The target is a Rieske domain-containing protein from Devosia, possibly just one domain of it.

Target sequence: MGGLAAAGAFAGLGGTALAAAPDAMPPQVGDFLVSPAGSTPLTPDSIKLDSKPFEAVAMSPDGVVRNAEYENTVLLLRYDPATLPAETAAKSAEGVLGYTIICTHAGCPLSDTLKSKLLACDCHGSRFDPTKNGEVAHGPAVRKLPQLGLGIKDGQLVVAEAFDSRVGGDMMGEDDR

Starting binder: MRFRSNFELQRRWYELRRRLEGSTSRRDRRRWRRQFRALLRTVSSNPNFRRFEGRYRFLLALQ

Here is the predicted structure of the unmutated complex.
């Protein structure tokens, strides 16, 4: 049995909502990361150093690819860990970092901006620094970009910590969810 | 255009949203709104995607 088979890790929360089908759930602890059209677990070497973000989705340990909702897409970026602040490196797996694709301002998808090395939202100009755990570099967004903690299991990327806050824009209506 | 999965359909929806929200002219915004409505018609007319129609209508209303 793998290390994530331990049911006691849930802390016994009662009343869990039966919200989403497995393929519509956001990334869960113990999930692998895969290309959205594939089911082969990614490794750190799948993510090139200092390159544009790799779009990935989670896959459960039993093989369910979580690709029913695009908003659950994860952007993977890789840096040399020695160049990262310690607190950012601690969230990484061999320098690979994972962020939501969804901007915290109004829920627009992020676009690539390799020149500044910031994750960019072209809807309203928000910028996030992936080397500082998704800290807002430029508004109008005010909440840091939600981030996974990543680890490695048998040489493969794994979700070690779920997103650290709600995925979605602060300006979006609550009734959509 | 044909979509192989709801994921690709949603990806297109979010890309159109990015273009609409980034537009600075009325002509561009009208163009992108027409493309949103065409995508919604695709969702509404395809049984494989119809269950997502409410979400796409909500996303269009945010524009």
């Amino acid at each position: 049995m793998g290390g994530l088979a331990a049911a006691g890790a849930f802390a016994g929360l009662g009343g869990t909502a039966l919200a989403a089908a497995p393929d519509a759930m956001p990334p869960q602890v113990g999930d692998f990361l895969v290309s959205p059209a594939g089911s082969t677990p990614l490794t750190p070497d799948s993510i090139k150093l200092d390159s544009k973000p790799f779009e990935a989705v989670a896959m459960s340990p039993d093989g369910v690819v979580r690709n029913a909702e695009y908003e659950n897409t994860v952007l993977l970026l890789r840096y040399d860990p020695a160049t990262l602040p310690a607190e950012t490196a601690a969230k990484s797996a061999e320098g690979v970092l994972g962020y939501t694709i969804i901007c915290t301002h109004a829920g627009c998808p992020l676009s690539d901006t390799l020149k500044s090395k910031l994750l960019a939202c072209d809807c309203h100009g928000s910028r996030f620094d992936p080397t500082k755990n998704g800290e807002v570099a430029h508004g109008p967004a005010v909440r840091k970009l939600p981030q996974l903690g990543l680890g490695i299991k048998d040489g493969q990327l794994v979700v070690a910590e779920a997103f650290d806050s709600r995925v979605g824009g602060d300006m979006m209506g609550e009734d959509d969810r | 255009m044909r979509f192989r999965s709801n994921f690709e359909l949603q990806r297109r929806w979010y890309e159109l949203r990015r273009r609409l929200e980034g537009s600075t002219s009325r002509r561009d915004r009208r163009r992108w709104r027409r493309q949103f409505r065409a995508l919604l018609r695709t969702v509404s007319s395809n049984p494989n995607f119809r269950r997502f129609e409410g979400r796409y209508r909500f996303l269009l209303a945010l524009q």

All structures and binding changes here are computed predictions, with no measurement to confirm them.

When it comes to Phe7→Met, Tyr14→Phe and Arg17→Lys together, predicted binding gets worse. In the starting binder, Phe7 rests against the target's Pro36, Val57, Asn67 and Tyr70. Tyr14 lies on target Tyr70, Ile102 and Pro109, and Arg17 hydrogen-bonds to the target's Ala106 backbone. The variant has no reliable pose, and the mutations can't be judged separately.

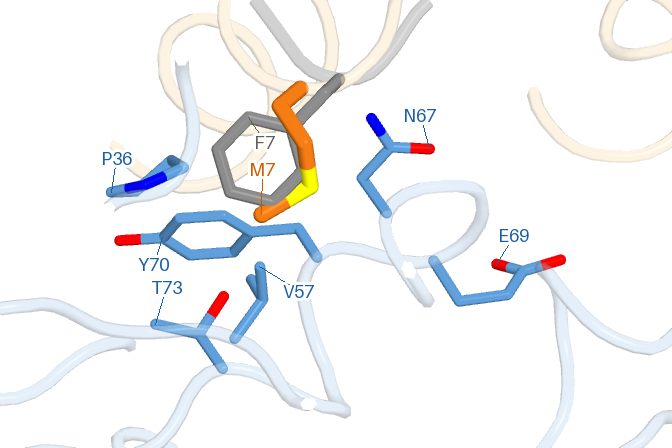
Phe7→Met near target Pro36, Val57, Asn67 and Tyr70, with the old side chain gray, the new orange and the target blue. Dashes in these pictures mark polar contacts in a single prediction; the description keeps to bonds found in a majority of the models.

Next to the starting design, the Phe7→Leu, Gln10→Tyr, Phe52→Arg variant is predicted to bind far worse. Gln10 normally hydrogen-bonds to the target's Glu69 and the backbones of Ala68 and Tyr70, which a bulky tyrosine is unlikely to reproduce. Phe52 has no steady target contact. The variant's placement is uncertain, and any of the three could contribute.

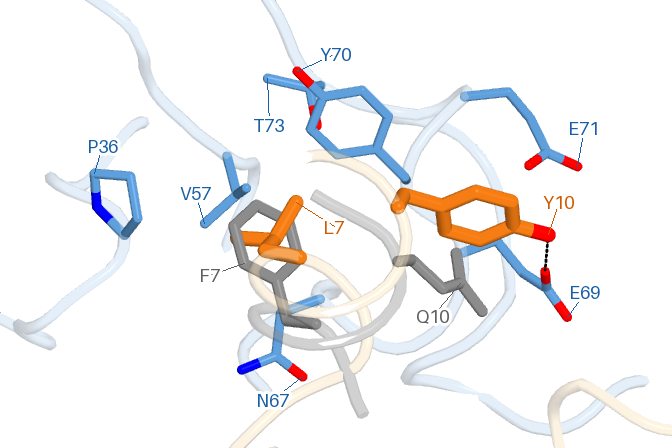
Gln10→Tyr and Phe7→Leu near target Val57, Glu69 and Tyr70.

Here Arg4→His, Glu21→Asp and Arg55→Asn are examined, and predicted binding is diminished. The binder's Arg4 stays clear of the target, but Glu21 hydrogen-bonds to target His124, and Arg55 forms salt bridges with target Glu69 and Glu71. Shortening one and neutralizing the other could break these links, though no dependable pose emerges.

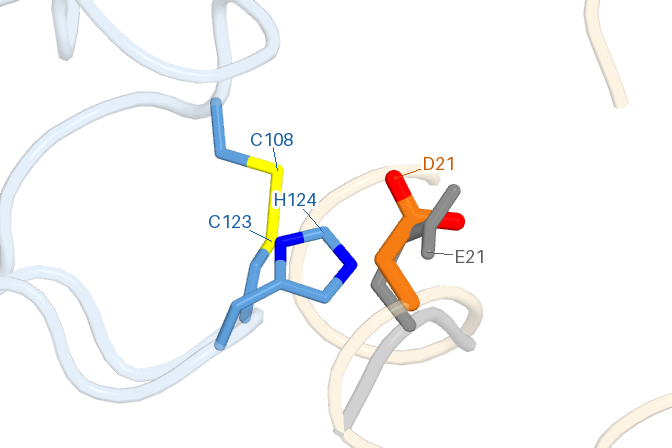
Glu21→Asp beside target Cys108, Cys123 and His124.

With Phe7→Met alone, modelled binding gets far worse, and the binder can't be placed with confidence. This starting arrangement seems to rely on the flat ring against the target's Pro36, Val57 and Tyr70. Oddly, the triple mutant containing Met7 suffers less, which the contacts don't explain.

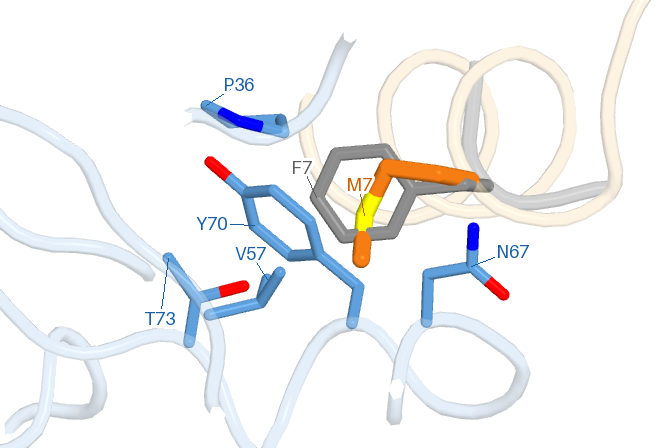
Phe7→Met among target Pro36, Val57, Asn67 and Tyr70.

Compared with the start, the Phe7→Gln variant is expected to bind far worse, again without a trustworthy pose. A polar amide is probably a poor substitute for a ring on this largely nonpolar patch.

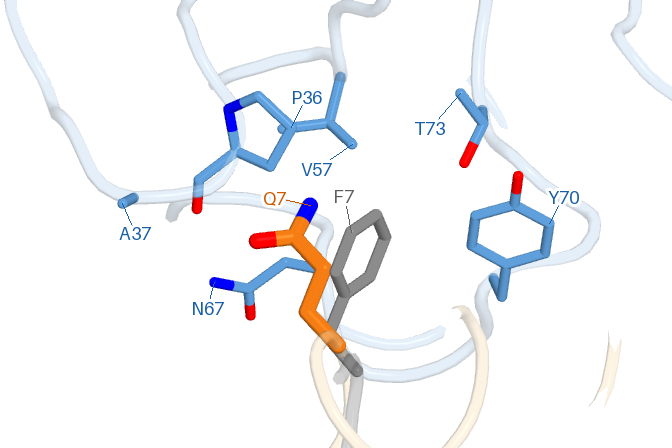
Phe7→Gln laid onto the earlier design's pose, near target Pro36, Val57 and Tyr70.

Next come Tyr14→Phe, Arg18→Ala and Glu21→Leu, which leave predicted binding about the same. The pose shifts. Phe14 keeps target Tyr70 and Pro109 but trades Ile102 for Glu71, Ala18 meets target Cys108 instead of Cys123, and Leu21 gives up the His124 hydrogen bond. The binder's Arg17 and Arg51 gain salt bridges to target Asp176 and Glu69, while Asn6, Gln10 and Arg55 lose polar links around target Ala68 and Glu69. The trade looks even, and the starting design stays.

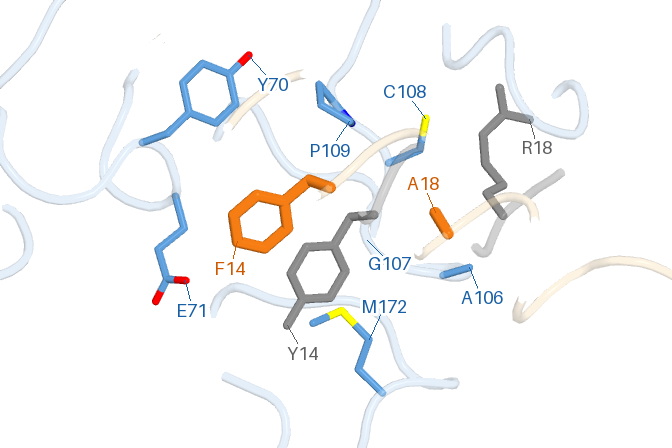
Tyr14→Phe and Arg18→Ala near target Tyr70, Cys108 and Pro109, with the old binder laid onto the new pose.

As for Glu21→Gln, computed binding gets worse and the pose becomes uncertain. Glu21 sits against the target's Cys108, Cys123 and His124, and glutamine keeps its size but drops its charge. That charge may help in the starting pose, though the previous variant manages without it in a shifted one.

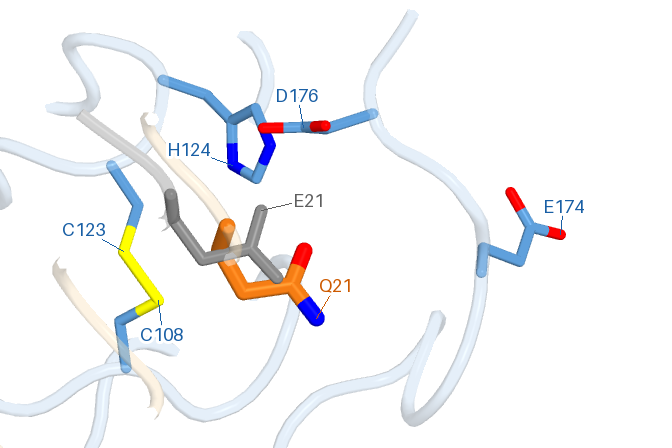
Glu21→Gln beside target Cys108, Cys123 and His124.

Against the starting design, the Phe7→Leu variant is predicted to bind far worse, with no clear placement. Leucine is hydrophobic too, so in this arrangement the patch around target Val57 and Tyr70 apparently needs the ring's size or shape.

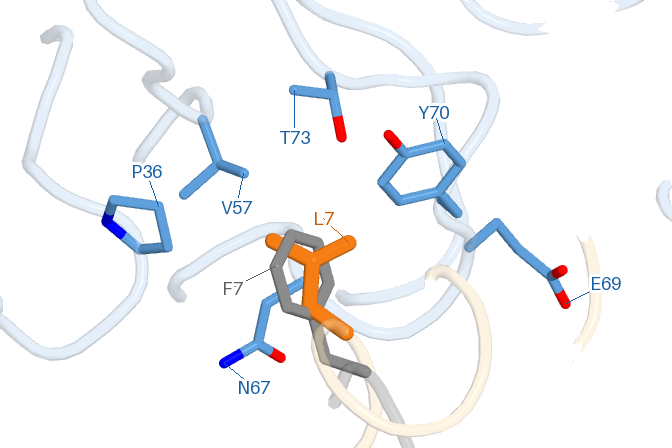
Phe7→Leu among target Pro36, Val57, Asn67 and Tyr70.

Here Arg18→Ala and Glu21→Leu are combined with Leu59→Phe, and predicted binding is greatly enhanced. The binder shifts, with Ala18 against target Cys108 and Leu21 only grazing the surface. Phe59 reaches target Asp175, where Leu59 had no steady partner, and the binder's Arg17 gains a salt bridge to target Asp176. Polar links from Asn6, Gln10 and Arg55 to the target's Ala68 and Glu69 are again lost.

The earlier variant with Ala18 and Leu21 only breaks even, so the difference points to adding Phe59, keeping Tyr14, or both. All three mutations are carried forward as the best design so far.

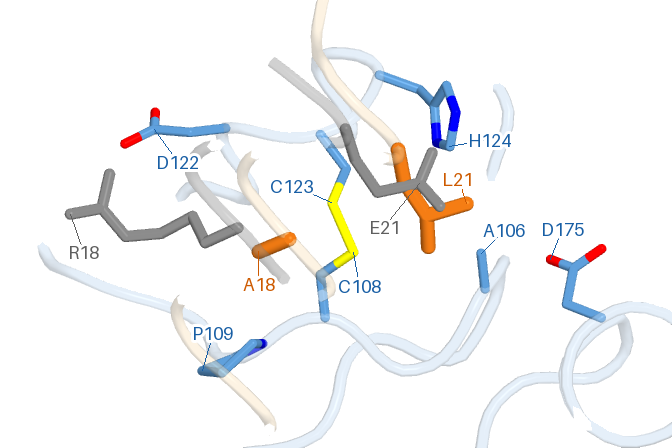
Glu21→Leu and Arg18→Ala near target Ala106, Cys108, Cys123 and His124.

When it comes to Phe59→Gln, expected binding gets far worse. Glutamine loses the ring's contact with target Asp175. The binder's Arg17 also lets go of target Met172 and Asp176, while Arg55 returns to target Glu69. This suggests Phe59 helps hold the binder against the target's acidic C-terminal helix.

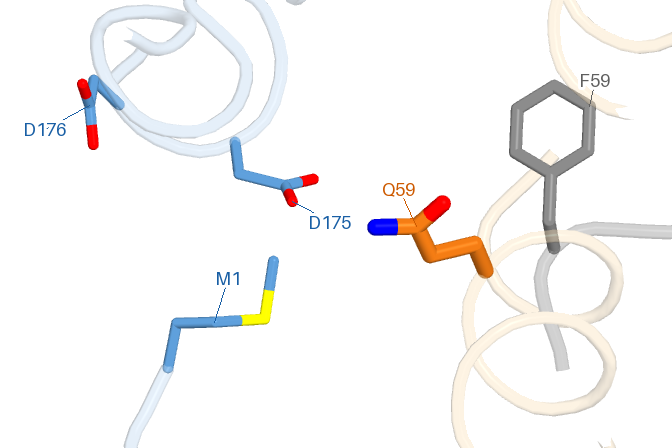
Phe59→Gln near target Asp175 and Asp176.

Next to the best design so far, the Phe58→Gln variant is predicted to bind about equally well and isn't kept. The contacts of Phe58 with target Asp176 and Arg177 disappear, as does a hydrogen bond from the binder's Tyr14 to target Glu71. Neither seems essential here.

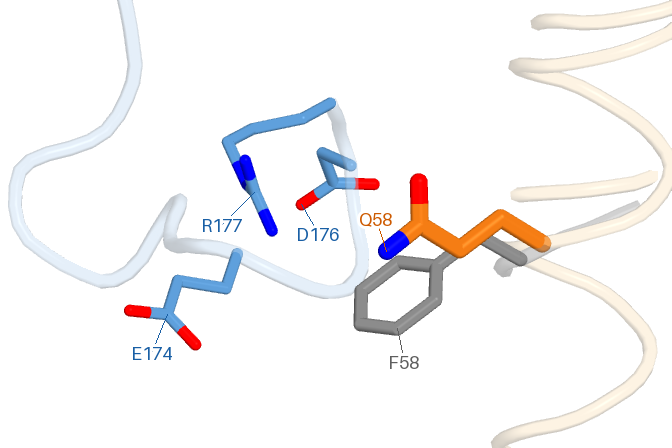
Phe58→Gln near target Glu174, Asp176 and Arg177.

Here Tyr14→Glu is examined, and modelled binding is sharply diminished. Tyr14 nestles against the target's Tyr70, Ile102 and Pro109 and hydrogen-bonds to Glu71. Glutamate keeps only Pro109 and brings a negative charge close to Glu71, so lost packing and repulsion probably both hurt. The pose shifts, and the binder's Arg17 loses target Asp176 and the backbones of Ala106 and Gly107.

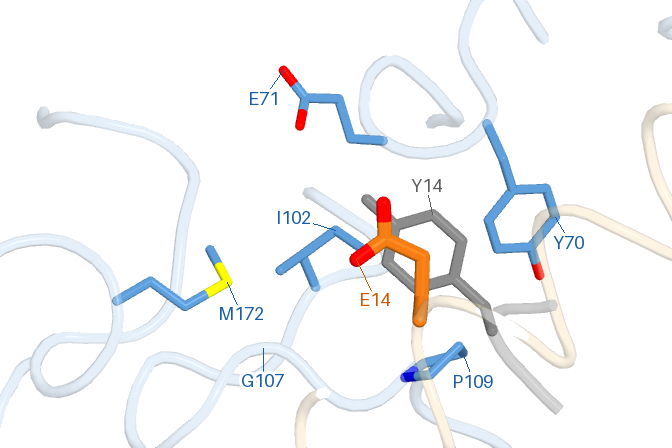
Tyr14→Glu among target Tyr70, Glu71, Ile102 and Pro109.

With Tyr14→Ser, Gly22→Thr and Phe59→Lys, predicted binding gets far worse. The variant removes two rings that already look important and adds bulk where Gly22 skims target Cys123. Without a credible pose, their shares can't be separated.

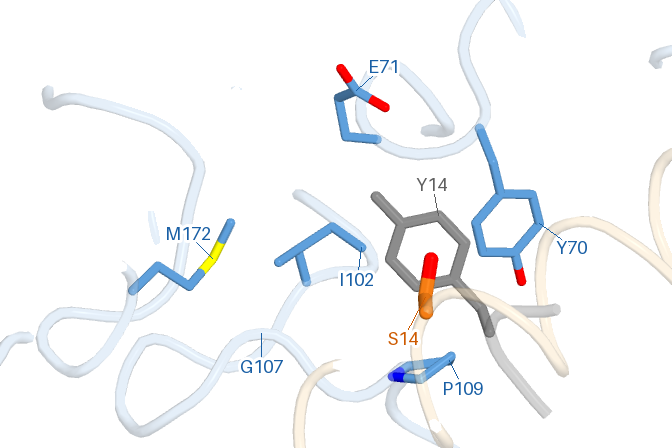
Tyr14→Ser near target Tyr70, Ile102 and Pro109.

Relative to the best design so far, the Tyr14→Ser, Phe58→Tyr, Leu62→Ala variant is expected to bind far worse. Ser14 retains only target Pro109, Tyr58 has no steady contact, and Ala62 loses leucine's hold on target Asp175. As the binder moves, Gln10 loses its bond to the target's Tyr70 backbone, and Arg17 its bonds to target Ala106 and Asp176. Losing the Tyr14 ring is a plausible cause, but it isn't isolated.

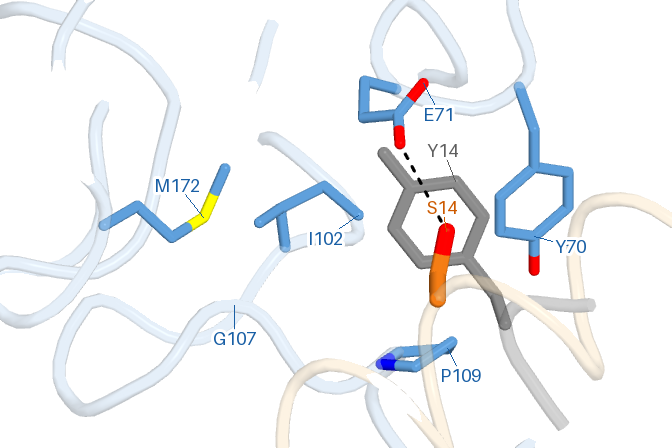
Tyr14→Ser beside target Tyr70, Glu71 and Pro109.

Here Phe7→Met is examined on the best design so far, and predicted binding is enhanced. Met7 keeps target Asn67 and Tyr70 but leaves Pro36 and Val57. The pose shifts, bringing the binder's Arg11 onto target Pro109, Trp13 onto Asp175 and Tyr14 onto Glu71, while Arg17 leaves target Ala106, Gly107 and Met172.

The same mutation is very costly in the starting design. Perhaps, with Phe59 supplying another anchor, the binder no longer depends on this ring and can settle differently. Met7 is carried forward.

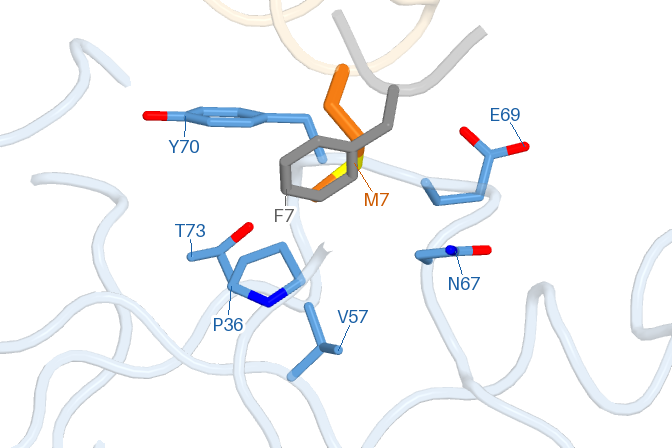
Phe7→Met near target Val57, Asn67 and Tyr70.

As for Arg17→Lys, computed binding gets worse, even though lysine keeps the salt bridges to target Asp175 and Asp176. The losses are elsewhere: the binder's Trp13 leaves Asp175, and Arg55 loses contacts with both aspartates while pairing with target Glu69. Arginine's broader charged group may organize this cluster better.

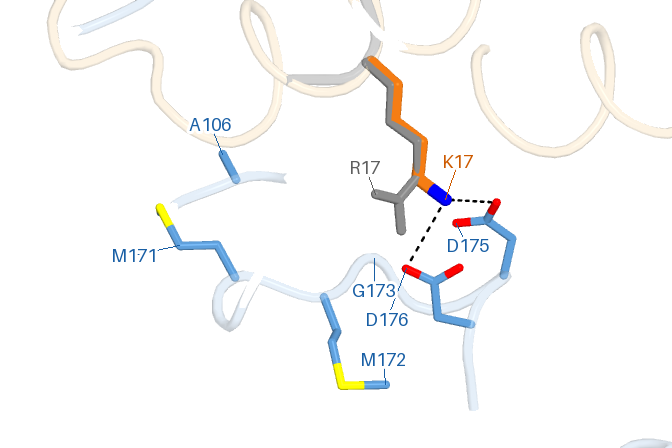
Arg17→Lys beside target Asp175 and Asp176.

Next to the best design so far, the Arg4→Ser, Glu15→Tyr, Gln63→His variant is predicted to bind about equally well and isn't kept. Position 4 stays off the target, Tyr15 adds target Cys123 to the existing Cys108 contact, and His63 reaches target Gly173 and hydrogen-bonds to the Glu174 backbone. The contacts don't explain why these additions bring no gain.

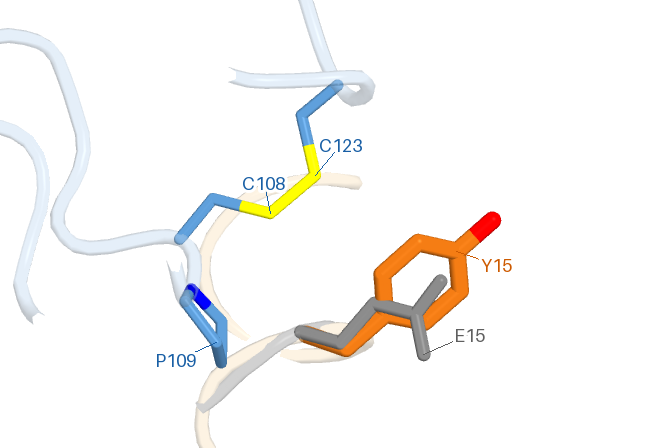
Glu15→Tyr near target Cys108, Pro109 and Cys123.

The best design overall carries Phe7→Met, Arg18→Ala, Glu21→Leu and Leu59→Phe. It has a confidently modelled interface and is predicted to bind far better than the start.

Final binder: MRFRSNMELQRRWYELRARLLGSTSRRDRRRWRRQFRALLRTVSSNPNFRRFEGRYRFFLALQ

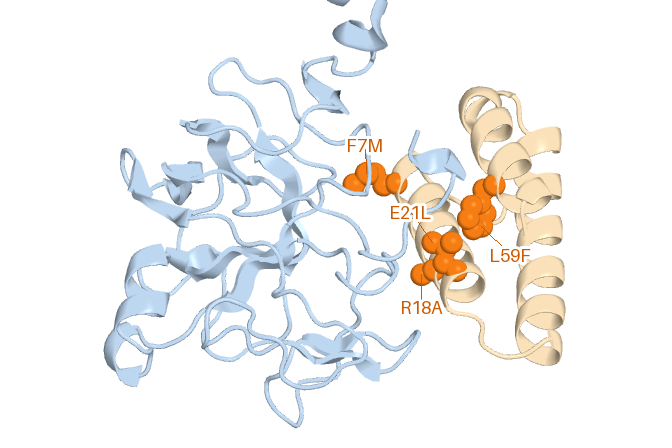
The final complex, with the target pale blue, the binder pale orange and the side chains that differ from the start as orange spheres.

For this target, the predictions favor an aromatic ring at binder position 14, against target Tyr70, Ile102 and Pro109, and phenylalanine at 59, against target Asp175. They prefer arginine to lysine at 17, facing target Asp175 and Asp176, which the binder's Arg55 also engages. Gln10 supplies hydrogen bonds to the target's Ala68 and Tyr70 backbones, though it is never tested alone. Ala18 and Leu21 suit the shifted pose as a pair, and position 7 depends on context, needing phenylalanine at first and favoring methionine after the shift.

The predictions argue against an acid at 14 beside target Glu71, and against swapping the rings at 14 or 59 for polar side chains. Binder positions 4, 15, 58 and 63 look more forgiving, and extra contacts at 15 and 63 bring no clear predicted benefit.